# Exploring a nanobody's interface with a duckweed protein

The target was a Bet v I/Major latex protein domain-containing protein from Spirodela intermedia: MGKKGKMEVEVEVKSSAERFWSAIAESTELFPKALPQQFKSIRTLEGDGKSPGSLRLIQYAPGTPVVTFTKERIETMDEAGKTVSYSVVGGEMASFYSTFKATLRVAAAKKDDEEEEGALVTWAVEYEEKAPHEALDPALFTHAAAQTFRELDAYLLKN

The starting binder was a nanobody: QVQLQESGGGLVQAGGSLRLSCTASGRTFGIHLMGWFRQAPGKEREFVATVDDDGDLIDYADSVKGRFTISRDNAKNTVYLQMNSLKPEDTAVYYCAARDLSGARRGTPTDYWGQGTQVTVSS

Here is the predicted structure of the unmutated complex.
Amino acid sequence: MGKKGKMEVEVEVKSSAERFWSAIAESTELFPKALPQQFKSIRTLEGDGKSPGSLRLIQYAPGTPVVTFTKERIETMDEAGKTVSYSVVGGEMASFYSTFKATLRVAAAKKDDEEEEGALVTWAVEYEEKAPHEALDPALFTHAAAQTFRELDAYLLKN
Amino acid sequence: QVQLQESGGGLVQAGGSLRLSCTASGRTFGIHLMGWFRQAPGKEREFVATVDDDGDLIDYADSVKGRFTISRDNAKNTVYLQMNSLKPEDTAVYYCAARDLSGARRGTPTDYWGQGTQVTVSS
Repeated sequence: MGKKGKMEVEVEVKSSAERFWSAIAESTELFPKALPQQFKSIRTLEGDGKSPGSLRLIQYAPGTPVVTFTKERIETMDEAGKTVSYSVVGGEMASFYSTFKATLRVAAAKKDDEEEEGALVTWAVEYEEKAPHEALDPALFTHAAAQTFRELDAYLLKN
Repeated sequence: QVQLQESGGGLVQAGGSLRLSCTASGRTFGIHLMGWFRQAPGKEREFVATVDDDGDLIDYADSVKGRFTISRDNAKNTVYLQMNSLKPEDTAVYYCAARDLSGARRGTPTDYWGQGTQVTVSS
């Protein structure tokens, strides 16, 4: 009954992979401070907010185009590979999706004529829709993710 | 189609307490966030408090923190606002609100509002 799907976005950033990954790994504390127009708060409900098994409550700022809040469980954390995966397990999305698992990877990238190394950020989702509700437009998620990564990069370059 | 019915308003002396209730009925399956707003005469409607269906997300306006407590009884589809240490500045019509994302395909959720209940705090 529920339709399965995938979506993905890749964003080139100017920050190094190490610095961008460090910001992702500390997102519970950093994102509301660095990106207050997108994140009102992020709170840890279970665990330490960083390790697999942690459950986080993400409250988005007013006017955010997709949802008002989500609950996310961290599934895997690979520090060496700069890769984290998490599932949306609560909030408004739970009416529309039976599974929604995102994987975020940060890889070093160097352009041919650039002296400074940047990074490539890949955000990929596997989901299953929950009948009888229509899913939200996948493009809303990929646009929101890309915007977050670009604005985080801008923050990191200035701070 | 969601209907919200408030109750519990009234006249109270400064320093007193009131408990507001709001019961939701109809197609409530997409309602994960309920809350309260208020509107004083000549002012814009302002946020007071909100709570999600699990009680994990609870938020208050700065002006009511520590005095008001929001809670929810999902078995009764009812949200409550316990208002303590009331001040004349709390005088307003209090509106129950619920947000439904089932129509948010374009990123615009539907908000439902009750008819409002008057709270008057005398000095």

On the target, the site included a strand surface bearing L57, F69 and K71, a helical patch of E92, S95 and F96, and loops around V66 and E134. Numbering runs sequentially along each chain, with no antibody scheme. All structures here are computer models, and all binding outcomes are predictions drawn from them.

## G30L and D100A

The binder's G30, in CDR1, grazed target S95, while D100 in CDR3 had no stable contact. With these substitutions, the predicted interaction was reinforced, and the mutant became the running best. L30 only brushed target S95 and F96, A100 made no lasting contact, and binder R105 lost its salt bridge to E134. The contacts leave the gain unexplained.

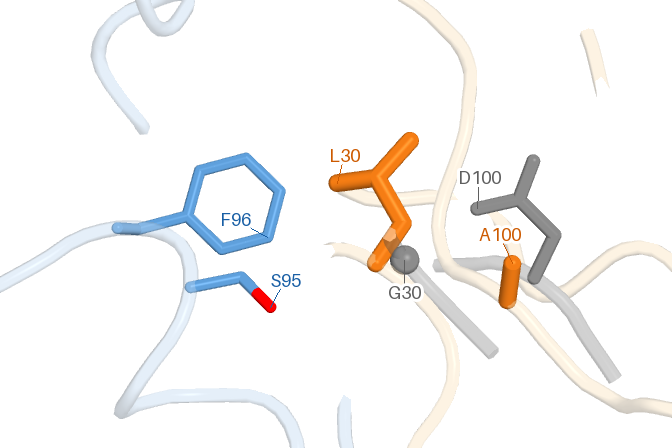
G30L and D100A near S95 and F96, with old side chains gray, new ones orange and target residues blue. Dashes in these pictures mark polar contacts in a single prediction; the text counts only contacts that most of the models share.

## D56F and R99Y

In CDR2, D56 salt-bridged target K71, packed against it and L45, and hydrogen-bonded R43 through the backbone. R99 in CDR3 skimmed target T68. The mutant was predicted to perform far worse than the running best. No reliable pose emerged; losing the negative charge beside K71 may have contributed.

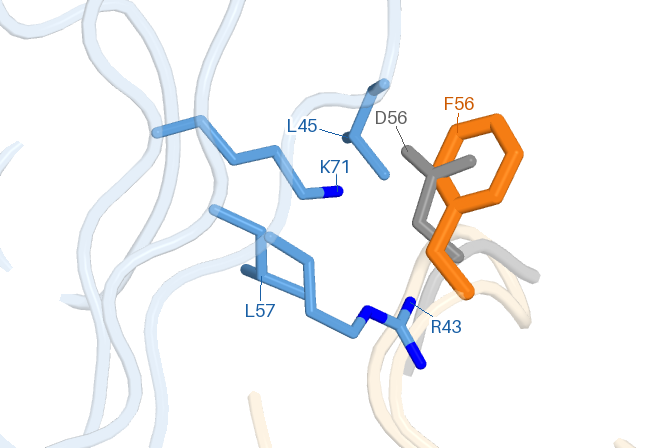
D56F beside target R43, L45, L57 and K71.

## H32Y and R105F

CDR1's H32 lay against target F69, G91 and E92 and hydrogen-bonded S95, whereas R105 now lacked a stable partner. Predicted affinity turned out much lower. The mutant could not be placed confidently, perhaps because tyrosine was too large for histidine's niche.

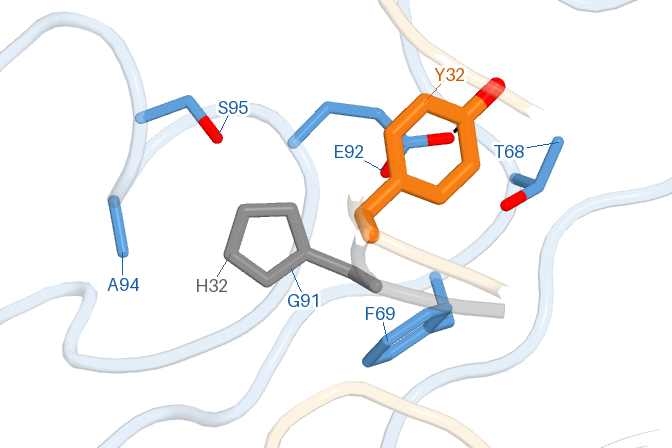
H32Y among target F69, G91, E92 and S95.

## D52N, G103K and A104R

CDR2's D52 packed on target F69 and salt-bridged K71. In CDR3, G103 grazed target E134, and A104 formed a backbone hydrogen bond with it. These substitutions undermined the modelled interaction. K103 engaged H133 and E134, but R104 lost its hold, neutral N52 gave up the salt bridge, and binder F29 and D56 lost packing. The losses probably outweighed the additions.

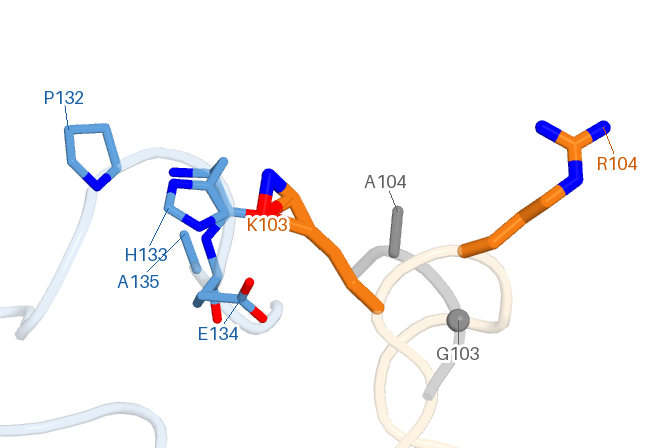
G103K and A104R by target H133 and E134.

## F29R, R106Y and G107W

CDR1's F29 packed on target H133 and made a backbone hydrogen bond to S95. In CDR3, R106 brushed target L136 and L140, and G107 brushed V66 and L136. This mutant fared worse than the running best in the prediction. Yet R29 salt-bridged E134, Y106 packed on D137 and L140, and W107 on F96, E134 and L136. Possibly none of this replaced the ring against H133.

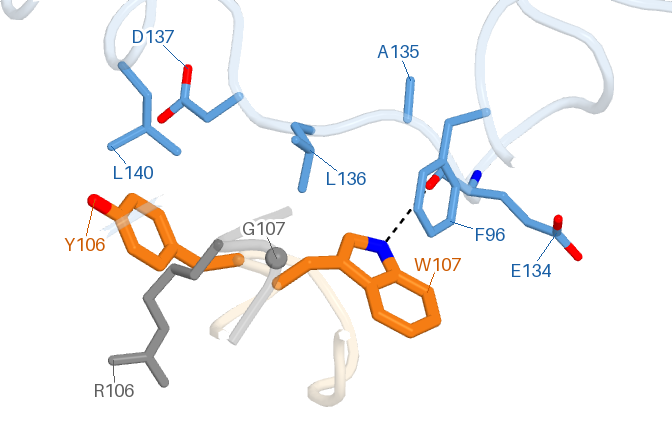
G107W and R106Y near target F96, E134, L136 and L140.

## D56E, L101F and R105D

Binder D56 held target R43, L45 and K71, CDR3's L101 rested on E92 and F96, and R105 was unengaged. Computed affinity fell sharply. F101 added target V66 and V67, and D105 found no partner. E56 kept the salt bridge and hydrogen bond but lost its packing, suggesting that fit matters alongside charge.

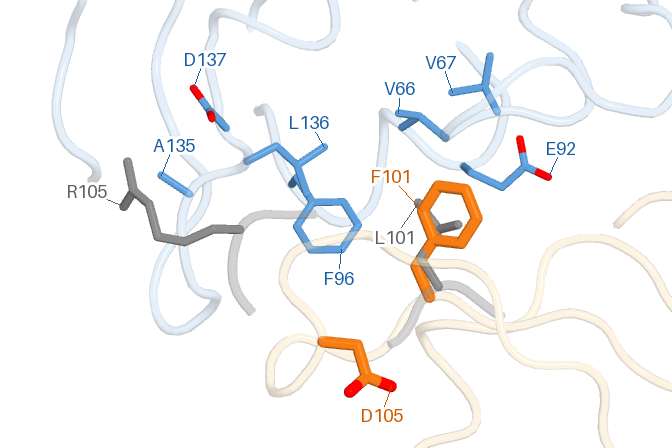
L101F and R105D with target V66, V67, E92 and F96.

## L57K and R99Y

The binder's L57, in CDR2, nestled against the target's L57, Q59 and F69, while R99 skimmed T68. The pair severely undermined the predicted interaction, leaving no trustworthy pose. Lysine likely suits this greasy patch near K71 poorly, although R99Y, shared with an earlier large drop, could also be responsible.

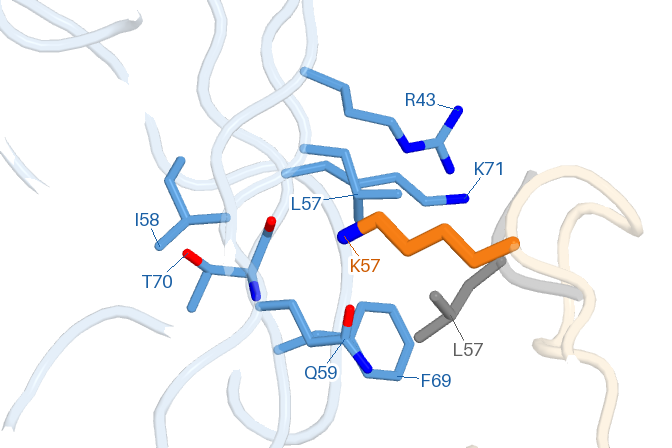
L57K laid onto the earlier pose, near target L57, Q59 and F69.

## F29L and L101Y

Binder F29 contacted target S95 and H133, and L101 contacted E92 and F96. The mutant's predicted performance was far below the running best. The nanobody shifted: L29 lost its contacts, and Y101 left E92 for S95 and E134 while keeping F96. The original residues may have helped fix the orientation.

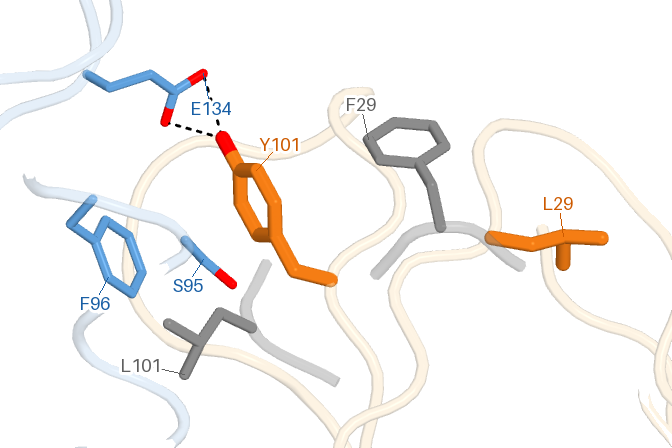
L101Y and F29L by target S95, F96 and E134, with the old binder laid onto the new pose.

## F29Y, H32L and L101Q

All three original residues touched the target's helical patch, with H32 also reaching F69 and F29 reaching H133. Predicted affinity came out lower. In a shifted pose, Y29 disengaged, L32 kept only E92, and Q101 packed only on S95. Leucine cannot reproduce histidine's side-chain hydrogen bonding, and polar glutamine is probably a poorer partner for F96.

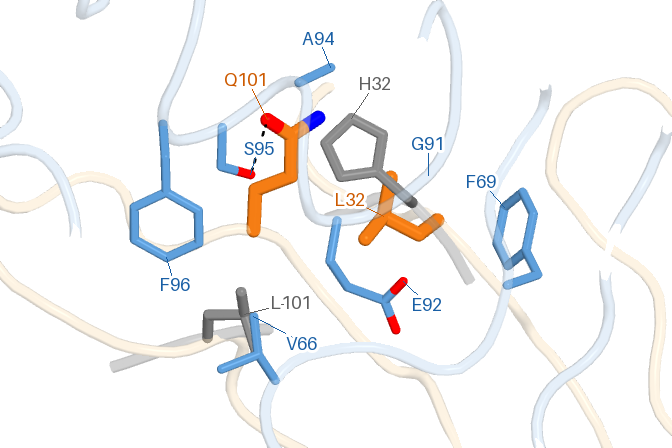
H32L and L101Q around target F69, E92, S95 and F96.

## F29I, D56E and L101Q

Binder F29 and L101 met the target's helical patch, while D56 gripped K71 on the strands. The modelled interaction was greatly weakened, and no convincing pose remained. Disturbing both regions at once may have left too little support.

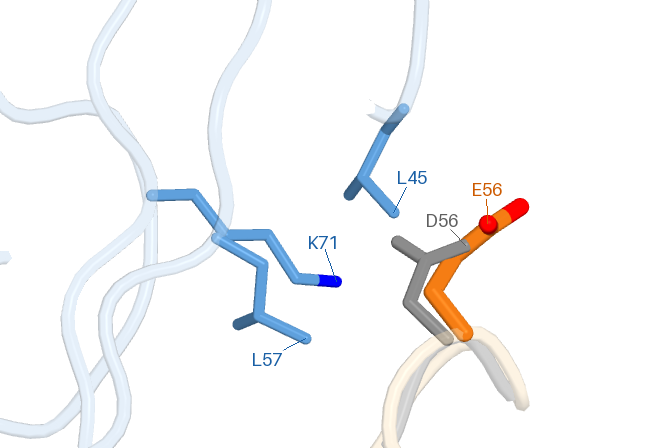
D56E next to target L45, L57 and K71.

## L30S, R99W and P109A

These binder positions made only glancing contacts: L30 with target S95 and F96, R99 with T68, and CDR3's P109 with V66. The mutant was predicted to outperform the running best and replaced it. S30 packed on F96, W99 packed on T68, and A109 formed a backbone-to-backbone hydrogen bond with V66, plausibly using the amide hydrogen that proline lacks. Binder F29 and H32 also gained contacts. No single substitution can be credited.

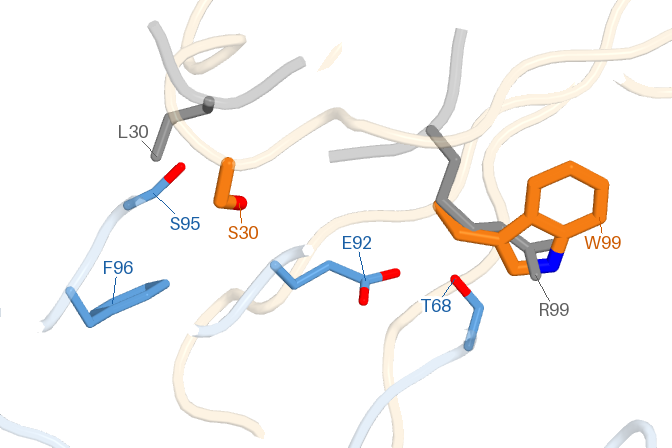
L30S and R99W alongside target T68, S95 and F96.

## S102G and T108I

In CDR3, S102 grazed target E134, and T108 skimmed the loop from G63 to V66. Expected affinity dropped steeply. G102 had no stable contact, and I108 brushed only V66. Such faint contacts hardly explain so large a change.

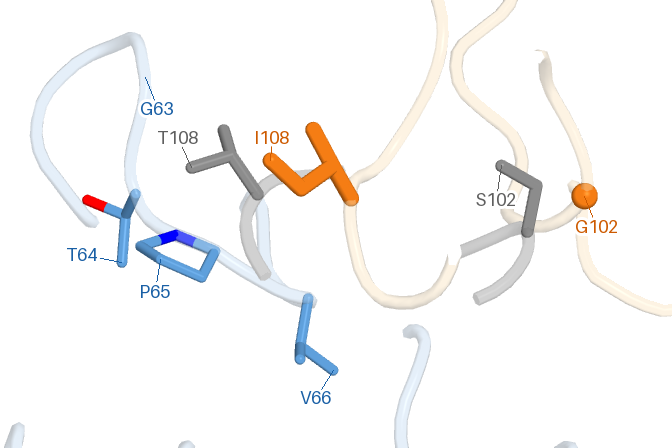
T108I and S102G with target G63 through V66.

## R27E, D56E and T108Y

CDR1's R27 lightly touched target E134, D56 held R43, L45 and K71, and T108 bordered the V66 loop. Together the substitutions badly undermined the predicted interaction, and no dependable pose was found. E27 might repel E134, though the other two positions had also featured in large drops.

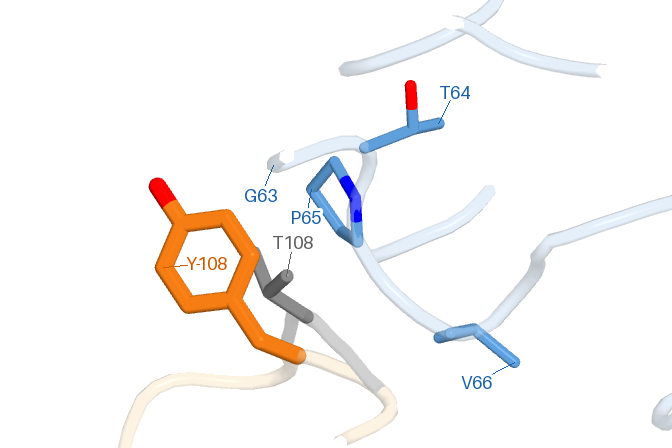
T108Y beside target G63 through V66.

## S102G, R106G and D111I

Within CDR3, S102 brushed target E134, while R106 and D111 had no steady partners. The mutant was predicted to beat the running best and was carried forward. G106 barely reached target L140 and the other two stayed unengaged, so direct contacts offer no explanation. Since S102G was tolerated here, T108I was the likelier cause of the earlier drop for that pair.

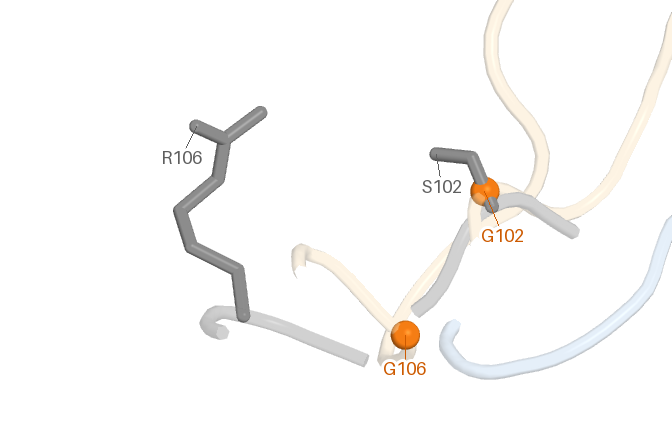
S102G and R106G, with no target residue close enough to draw.

## R27Y and D56T

Binder R27 now salt-bridged target E134, and D56 still salt-bridged K71. Predicted affinity proved far lower, with no credible pose. Both replacements were neutral, so losing the two charge pairs is a likely reason.

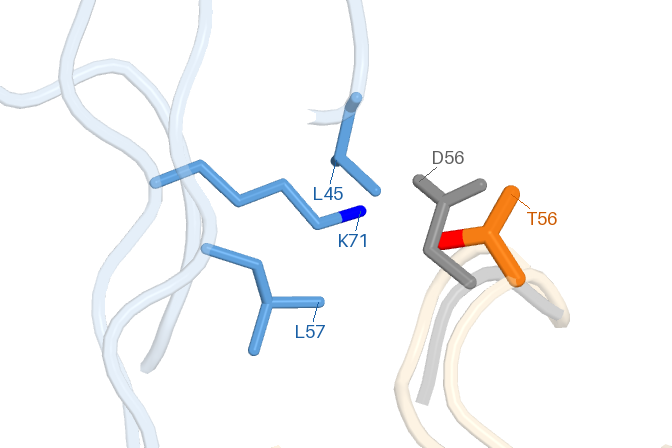
D56T laid onto the earlier pose, near target L45, L57 and K71.

## The overall best

The best design carried G30S (by way of leucine), R99W, D100A, S102G, R106G, P109A and D111I. It was predicted to bind far better than the start, with a confidently modelled interface.

Its sequence was: QVQLQESGGGLVQAGGSLRLSCTASGRTFSIHLMGWFRQAPGKEREFVATVDDDGDLIDYADSVKGRFTISRDNAKNTVYLQMNSLKPEDTAVYYCAAWALGGARGGTATIYWGQGTQVTVSS

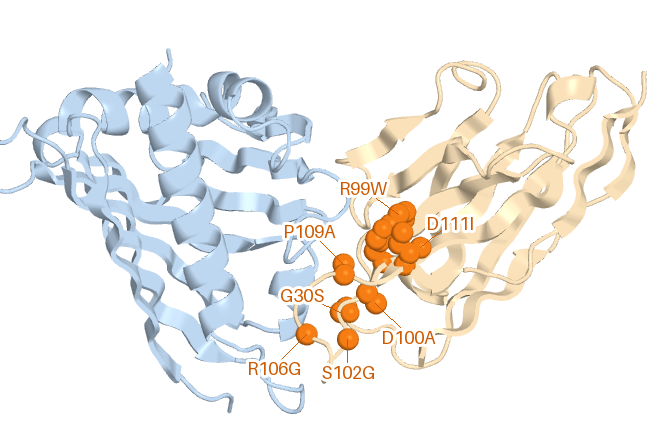
The final complex, with the target pale blue, the binder pale orange and changed side chains as orange spheres.

## What this target wants

On the strands, the predictions favor binder aspartates at 52, 54 and 56 around target K71, and leucine at 57 against the target's L57 and F69. At the helical patch, they favor phenylalanine at 29, histidine at 32 and leucine at 101. The best design also placed serine 30 on target F96, leucine 33 and tryptophan 99 on T68, arginine 27 by E134, and alanine 109 where its backbone could bond to V66.

The predictions argue against replacing binder F29, H32, D56 or L101, even with similar residues, and against enlarging T108. Those substitutions always came with others, so individual blame remains uncertain. Every predicted gain came from changing positions with little or no target contact while keeping the established contacts' residues in place.